# Substitutions in a minibinder against a bacterial restriction enzyme R domain protein

The target is a bacterial protein containing a type I restriction enzyme R protein N-terminal domain. Its binding site is mostly loops, including Tyr8, Pro53, Gly55, Leu56, Gln61, the stretch from Ser78 to Ala81, Phe150 and Glu152. Lys27 and Phe77 lie on strands, and Tyr145 and Asn146 are helical. All structures and binding effects described here come from computation, not experiment.

Target sequence: MTNPNIKYPVKIISKNGHKYVFDPIRKKHIKLTPEEKVRQYFIQYLVEKKHYPIGLIGVEQKLPGKGKNFRTDIVIFSNLAKALMIIECKSEKIKITQSVFDQAAKYNMQFKANYLVVTNGINHYACKLNYSDKTYVFLNEIPEYNSINFAE

Starting 68-residue binder: MKEKILRKLIEEGQFAKAMIIVREEGISEELEKRFKEASKKFPEMSPEEQKELWRNLLREYGFIEEEQ

Computed backbone of the complex, before any changes:
Amino acid sequence: MTNPNIKYPVKIISKNGHKYVFDPIRKKHIKLTPEEKVRQYFIQYLVEKKHYPIGLIGVEQKLPGKGKNFRTDIVIFSNLAKALMIIECKSEKIKITQSVFDQAAKYNMQFKANYLVVTNGINHYACKLNYSDKTYVFLNEIPEYNSINFAE
Amino acid sequence: MKEKILRKLIEEGQFAKAMIIVREEGISEELEKRFKEASKKFPEMSPEEQKELWRNLLREYGFIEEEQ
Repeated sequence: MTNPNIKYPVKIISKNGHKYVFDPIRKKHIKLTPEEKVRQYFIQYLVEKKHYPIGLIGVEQKLPGKGKNFRTDIVIFSNLAKALMIIECKSEKIKITQSVFDQAAKYNMQFKANYLVVTNGINHYACKLNYSDKTYVFLNEIPEYNSINFAE
Repeated sequence: MKEKILRKLIEEGQFAKAMIIVREEGISEELEKRFKEASKKFPEMSPEEQKELWRNLLREYGFIEEEQ
């Protein structure tokens, strides 16, 4: 039974011994892997708890990077299609070390988003990226959408 | 020329994809300002209000045509 106050419940179905989850952003059923489970519940968390508009979330969206378009995991957009935040999801069994985060930051700076999140569903690490000196600063929590939404 | 795709994306609530197309077609500074002005309130709008905002702005600026 779903909670009637949840706008975007994570919907899991079983078919032929395999589990699938409906992805409301990609509009299709995706095979349920440990990583996909983390992704779908993190999207729900963003929409329900942090007020991210689901219509401004991309999943596996291609963004221009060095040379060619590269697939991202989750992208949070502004109303003007600026990439505000990139989110990398890992399965729950993967620990997010400093090395893991540094590699994610290096890779994701090419997309010119203001924020990076890496999550394994248990721990969420968010930072603000600084492109002038190629550093980043950790945030205490996942920010509300309007705090990352462009105001200047 | 991309009107049919834009209508579908708006009705499906896929606003980021719609804006990508609008920017590819050429967004005016005036329309850009209209979206910036709505940005703070957009997350507080219902899904239908968000779609109505997009329909109205894209119709006003010629990306989709009014039904006869």

The binder initially docks mainly through helices 2 and 3. On helix 2, Phe15 and Ala16 form backbone hydrogen bonds with the target's Gly55, while helix 3 lies along the target's Leu80 and Pro53. Each mutant is built on, and compared with, the baseline, meaning the best design so far.

## K40Y and F42G

With K40Y and F42G in helix 3, the mutant underperforms the baseline in silico by a wide margin, and no reliable pose emerges. The binder's Lys40 normally makes a backbone hydrogen bond to the target's Asn146, and Phe42 rests against the target's Pro53, Leu56 and Asn79. Glycine removes that aromatic surface and tends to loosen helices, a plausible cause, though Tyr40 may contribute.

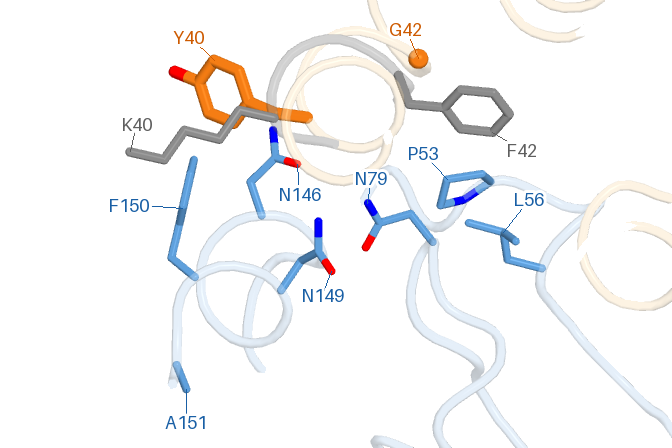
K40Y and F42G near target Pro53, Leu56, Asn79 and Asn146, with old side chains gray, new ones orange and target residues blue. Only one of the repeated predictions is pictured each time, with dashes for its possible hydrogen bonds; the text counts only contacts that most of the models share.

## A16V and M19T

The helix 2 pair A16V and M19T underperforms heavily in silico, leaving the docking uncertain. In the baseline, Ala16 fits against the target's Leu56 and Phe77, and Met19 reaches across the target's Asn79, Leu80 and Ala81. Both replacements are β-branched and less comfortable in a helix, and threonine lacks methionine's reach. Either could unsettle this patch.

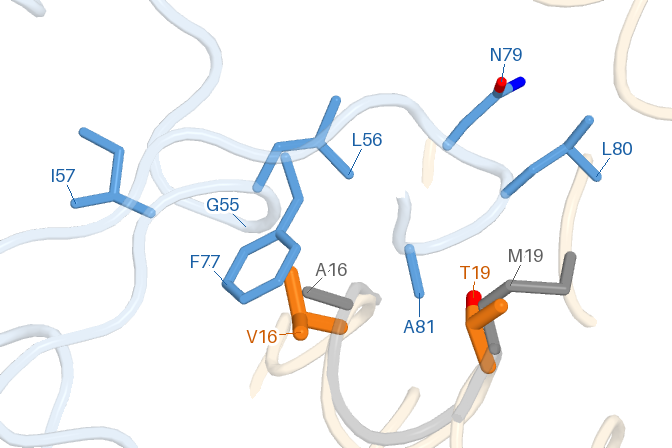
A16V and M19T beside target Gly55, Leu56, Phe77 and Asn79 to Ala81.

## P43Y and Q50E

Combining P43Y in helix 3 with Q50E in helix 4 gives a mutant that greatly underperforms in silico and has no dependable pose. The binder's Pro43 sits against the target's Pro53 and Tyr145, whereas Gln50 only grazes that proline. Tyrosine may be too bulky here, but the new charge at position 50 cannot be excluded.

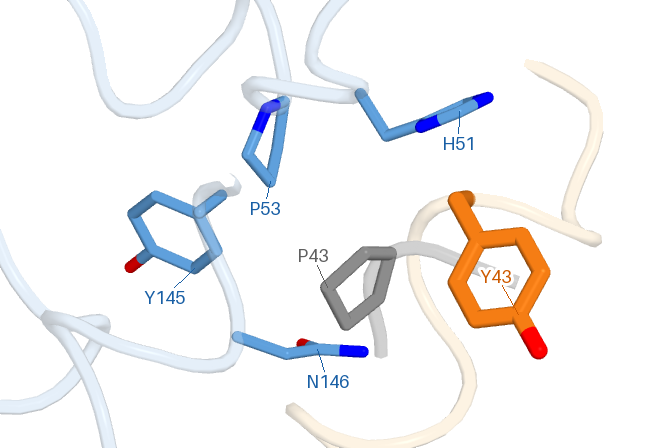
P43Y with target His51, Pro53, Tyr145 and Asn146.

## S39D and P47E

S39D in helix 3 and P47E in helix 4 together outperform the baseline in silico, and both are carried forward. Ser39 offered a backbone hydrogen bond to the target's Asn149. Asp39 hydrogen bonds to the target's Asn79, including its backbone, and to Asn149, and also lies against Phe150. Glu47 hydrogen bonds to the target's Tyr8, which proline hardly reached.

The binder's Phe35 and Trp54 also pick up contacts with the target's Asn79. Carboxylates are good acceptors for amide and hydroxyl donors, so either substitution could explain the gain.

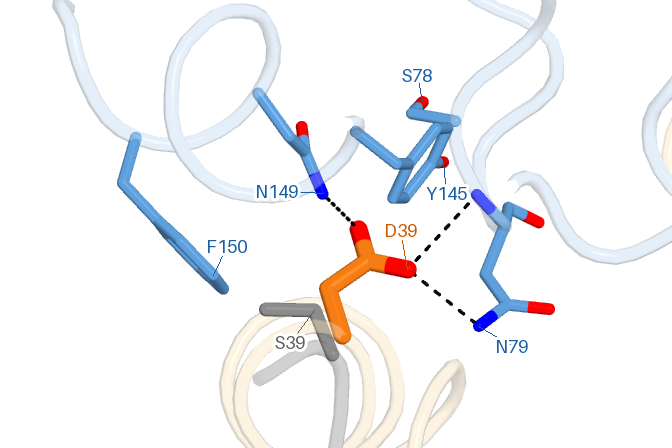
S39D among target Ser78, Asn79, Tyr145, Asn149 and Phe150.

## K36E and E47R

Two charge reversals, K36E in helix 3 and E47R in helix 4, make a mutant that underperforms in silico. Glu36 still leans on the target's Leu80, and Arg47 still hydrogen bonds to the target's Tyr8. However, arginine brings positive charge close to the target's Lys27. That repulsion might matter, as might the reversed charge at position 36.

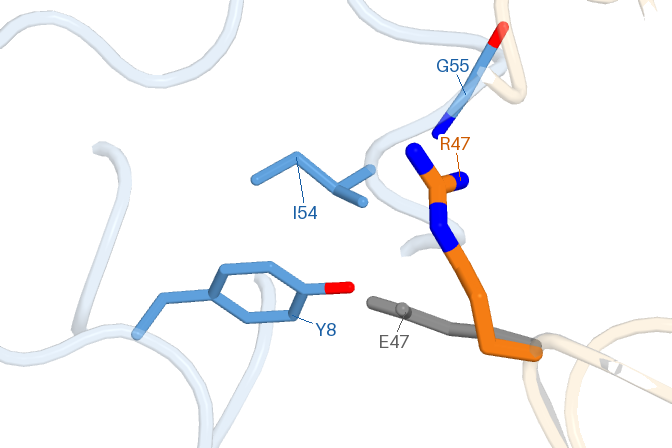
E47R with target Tyr8, Ile54 and Gly55.

## G13S and Q14E

G13S and Q14E, in the loop before helix 2, underperform severely in silico, with no trustworthy placement of the binder. Gly13 only brushes the target's Gly55, and Gln14 is similarly peripheral to the target's Ile25, Lys27 and Gly55. These faint contacts do not explain the result. Perhaps the turn needs glycine's backbone freedom to position helix 2.

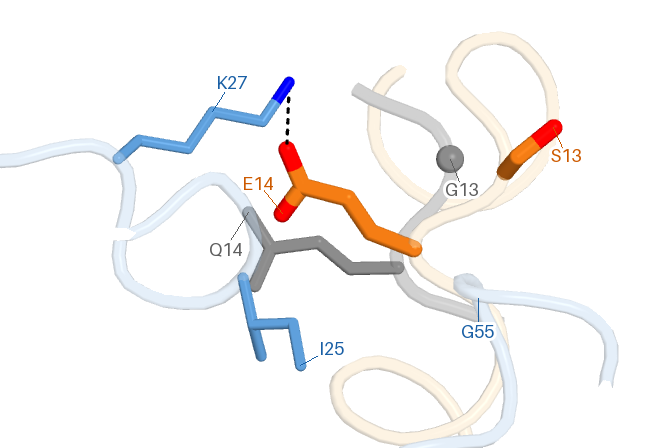
G13S and Q14E near target Ile25, Lys27 and Gly55.

## E32K and P43G

In silico, the helix 3 pair E32K and P43G outperforms the baseline, so both substitutions stay. Lys32 lies on the target's Leu80, as glutamate did. Gly43 gives up proline's packing against the target's Pro53, Tyr145 and Asn146 but makes a backbone hydrogen bond to Asn146. The neighboring Glu44 now hydrogen bonds to that asparagine too.

A few contacts go, including the bond between Asp39 and the target's Asn149. Removing the proline ring may let this end of the helix settle against the target, although Lys32 could share the credit.

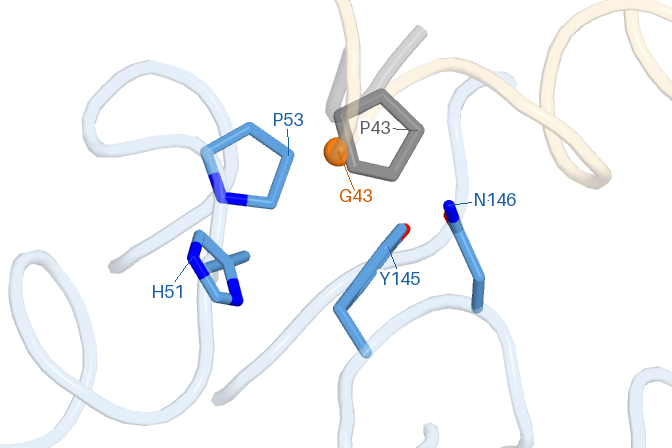
P43G beside target His51, Pro53, Tyr145 and Asn146.

## K32R and K40M

K32R with K40M, both in helix 3, performs about level with the baseline in silico and is not kept. Arg32 preserves the charge and the contact with the target's Leu80. Met40 adds packing on the target's Phe150 and a backbone hydrogen bond to Asn146, where lysine now makes only glancing contact. The added contacts bring no net predicted benefit.

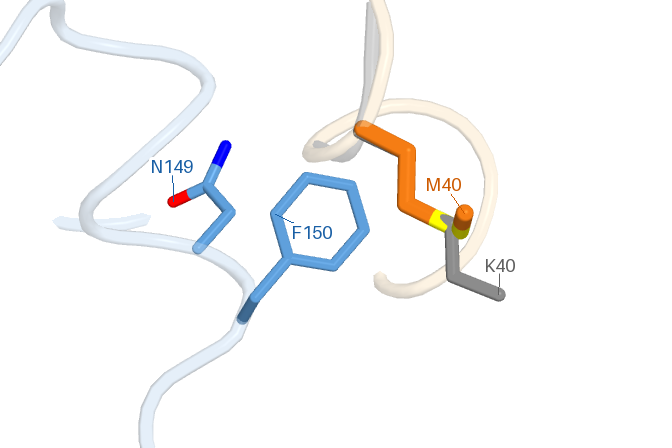
K40M near target Asn149 and Phe150.

## I20K and W54F

The mutant carrying I20K in helix 2 and W54F in helix 4 outperforms in silico and becomes the baseline. Ile20 scarcely reached the target's Ala81. Lys20 lays its long chain against the target's Phe77 and hydrogen bonds to Gln61. Phe54 keeps tryptophan's packing on the target's Asn79 but cannot donate its hydrogen bond.

The surroundings adjust as well. Phe35 gains a backbone hydrogen bond to the target's Asn79, and Asp39 trades one of its bonds with Asn79 for one with the target's Tyr145. Met19 loses touch with the target's Asn79, and Lys36 with Leu80. The benefit could come from lysine's reach, the smaller ring at position 54, or both.

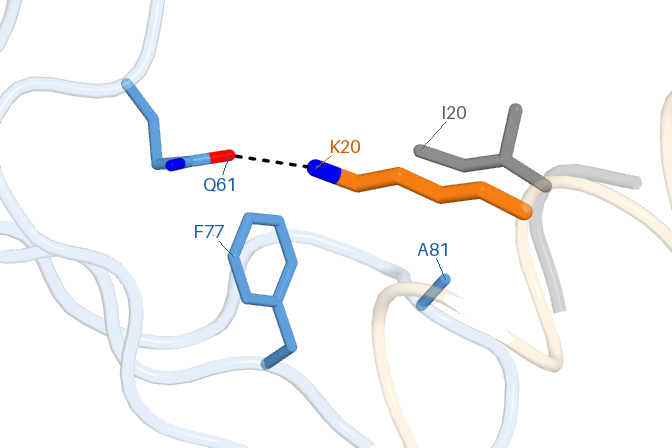
I20K with target Gln61, Phe77 and Ala81.

## A38V and E44A

A38V and E44A in helix 3 underperform the baseline in silico. Position 38 stays at the fringe of the target's Asn79, while Ala44 loses glutamate's hydrogen bond to the target's Asn146. The binder's Asp39 also loses its hydrogen bonds to the target's Tyr145 and Asn79 backbone. Erosion of this polar network is a likely cause, though either substitution could start it.

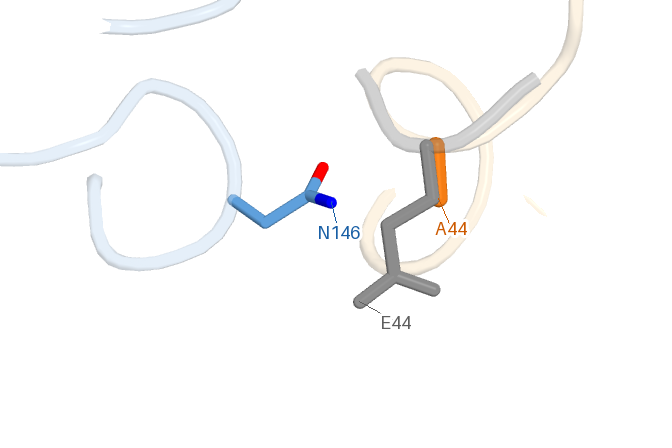
E44A beside target Asn146.

## E47K and L53I

The helix 4 substitutions E47K and L53I leave performance in silico essentially unchanged, and neither is adopted. Lys47 loses the hydrogen bond to the target's Tyr8, and Ile53 gives up leucine's marginal contact with the target's Asn79. The bond to Tyr8 therefore looks dispensable, and positive charge at position 47 is not necessarily harmful.

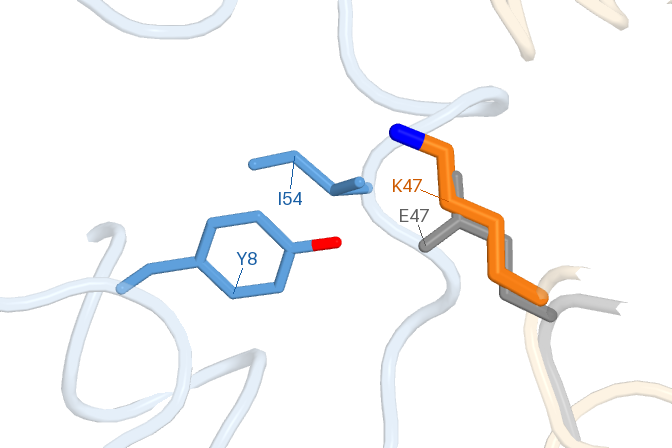
E47K near target Tyr8 and Ile54.

## K20F and I27V

Pairing K20F in helix 2 with I27V in the following loop produces a tie in silico, so the baseline stands. Phe20 loses the hydrogen bond to the target's Gln61 but covers both Phe77 and Ala81. Val27 drops a faint contact with the target's Leu80. Nonpolar packing may compensate for the missing bond at position 20.

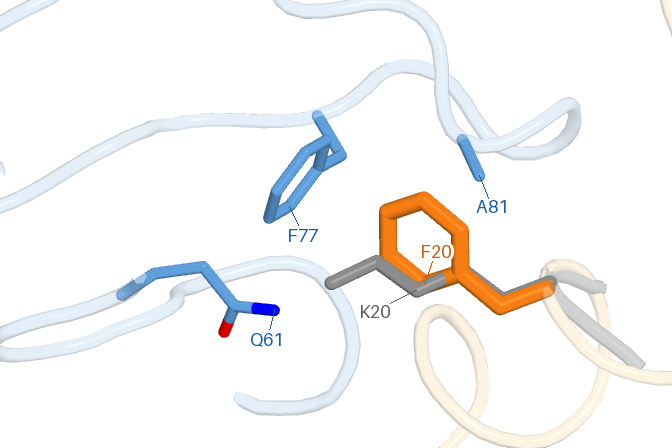
K20F against target Gln61, Phe77 and Ala81.

## A16D and E44A

When A16D in helix 2 accompanies E44A in helix 3, the mutant underperforms in silico. Asp16 retains the backbone bond with the target's Gly55 and the contact with Phe77, and adds a hydrogen bond to Gln61, but no longer packs on Leu56. Ala44 again loses the bond to the target's Asn146. Both mutants containing E44A fall behind, which casts suspicion on it, although placing a carboxylate in a nonpolar patch could also be costly.

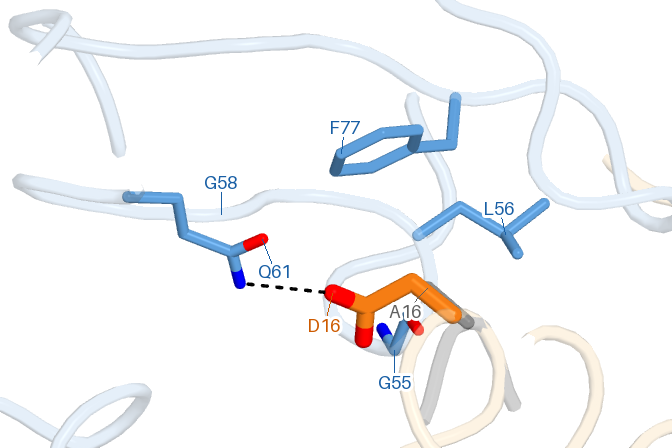
A16D among target Gly55, Leu56, Gly58, Gln61 and Phe77.

## F15A and K36L

F15A in helix 2 plus K36L in helix 3 underperforms dramatically in silico. Phe15 both packs on the target's Gly55 and hydrogen bonds with its backbone, whereas Ala15 is barely in contact. Lys36 forms a salt bridge with the target's Glu152 in the current baseline, and Leu36 makes no stable contact. Since alanine could make the same backbone bond, its loss suggests that the phenylalanine ring helps hold the helix in place. The lost salt bridge may add to the damage.

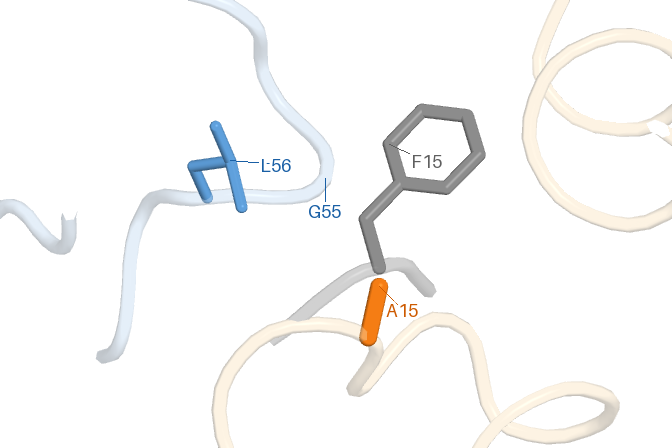
F15A beside target Gly55 and Leu56.

## A16Y and K20N

A16Y and K20N in helix 2 roughly match the baseline in silico and are not retained. Tyr16 keeps alanine's contacts, extends over the target's Ile57 and Gly58, and hydrogen bonds to Gln61. The shorter Asn20 lets go of the target's Gln61 and Phe77. Tyrosine seems to take over lysine's role, and its accommodation suggests that size alone does not explain the earlier result with valine.

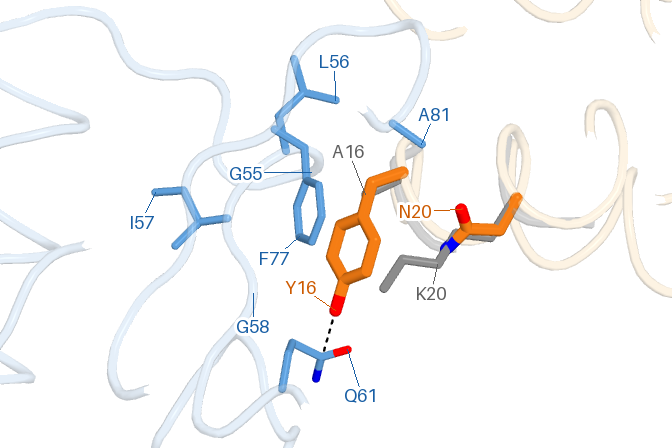
A16Y and K20N with target Gly55 to Gly58, Gln61, Phe77 and Ala81.

## E12P and K20R

With E12P in helix 1 and K20R in helix 2, the mutant falls far short in silico, and its pose is unresolved. Glu12 only skims the target's Lys27 in this baseline, while Lys20 engages the target's Gln61 and Phe77. Position 20 has accepted quite different side chains, so proline distorting the end of helix 1 is the likelier explanation, though it is not tested alone.

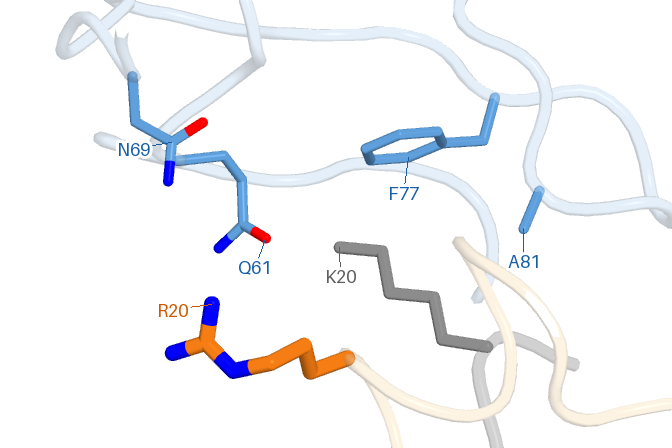
K20R, with the mutant laid onto the earlier design's pose, near target Gln61, Asn69, Phe77 and Ala81.

## D39L and F54S

D39L in helix 3 and F54S in helix 4 underperform sharply in silico, and the binder docks differently. Leu39 touches the target's Asn79 and Ala81 but cannot reproduce aspartate's hydrogen bonds to Tyr145 and the Asn79 backbone. Ser54 loses the aromatic packing on the target's Asn79. Both substitutions remove support around the same loop, which may explain the shift.

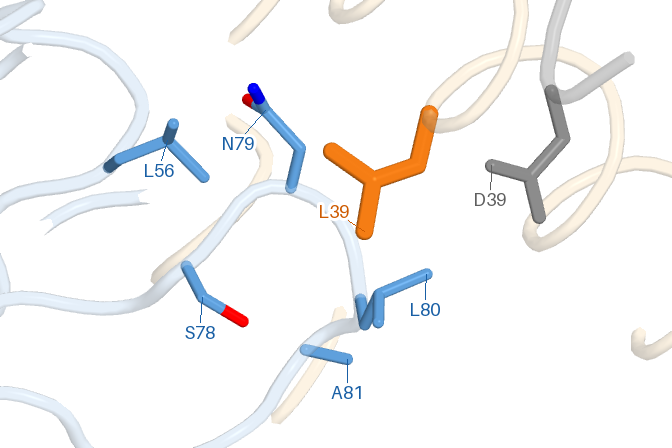
D39L, with the old binder laid onto the new pose, near target Leu56 and Ser78 to Ala81.

## K40E and E47D

K40E in helix 3 with E47D in helix 4 makes no appreciable difference in silico, and the baseline is retained. Glu40 gains a backbone hydrogen bond to the target's Asn146 and packs on Phe150. Asp47 keeps the bond to the target's Tyr8 and adds a salt bridge with Lys7. Meanwhile, Phe42 loses contact with the target's Asn79, possibly offsetting these additions.

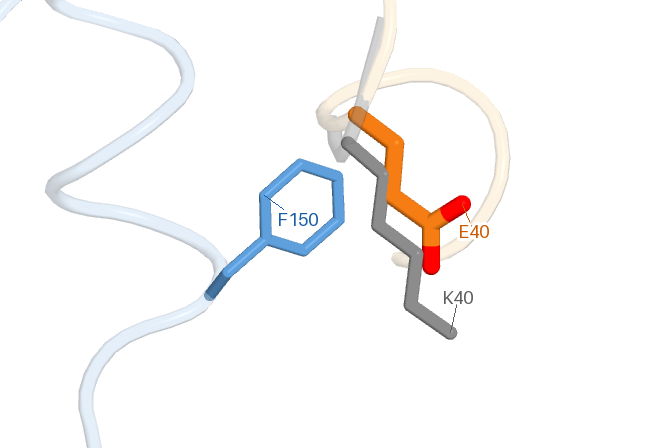
K40E next to target Phe150.

## The resulting design

The best design carries I20K, E32K, S39D, P43G, P47E and W54F. It far outperforms the starting binder in silico and has a confidently predicted interface.

Final sequence: MKEKILRKLIEEGQFAKAMKIVREEGISEELKKRFKEADKKFGEMSEEEQKELFRNLLREYGFIEEEQ

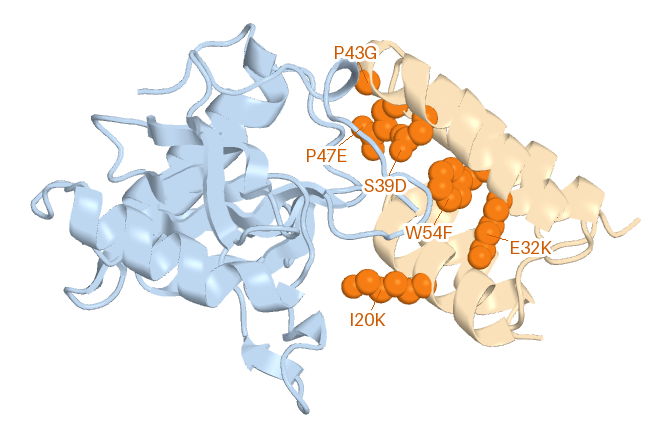
The final complex, with the target pale blue, the binder pale orange and side chains that differ from the start shown as orange spheres.

## What this target wants

All substitutions were tested in pairs, so preferences at individual positions are inferences. On helix 2, the predictions favor Phe15 and Ala16 backbone-bonded to the target's Gly55, a long nonpolar Met19 over the target's Leu80 and Ala81, and Arg23 bonded to the Leu80 backbone. The target's Gln61 and Phe77 patch can be served by lysine or phenylalanine at binder position 20, or by tyrosine at 16 alongside Asn20.

Around the target's Asn79, the predictions favor aromatic rings at binder positions 35, 42 and 54, with Asp39 accepting hydrogen bonds from that loop and the target's Tyr145. They also favor Lys36 opposite the target's Glu152, and Gly43 followed by a hydrogen-bonding Glu44 at the target's Asn146. Binder position 32 takes lysine or arginine, and positions 40 and 47 tolerate either charge in some combinations.

The changes to avoid, by these predictions, are shrinking the aromatics at binder positions 15, 42 and 54 to small residues, removing the carboxylates at 39 and 44, adding bulk at 43, β-branching at 16 and 19 together, and disturbing the turn around 12 to 14. Extra peripheral contacts alone do not reliably improve predicted binding.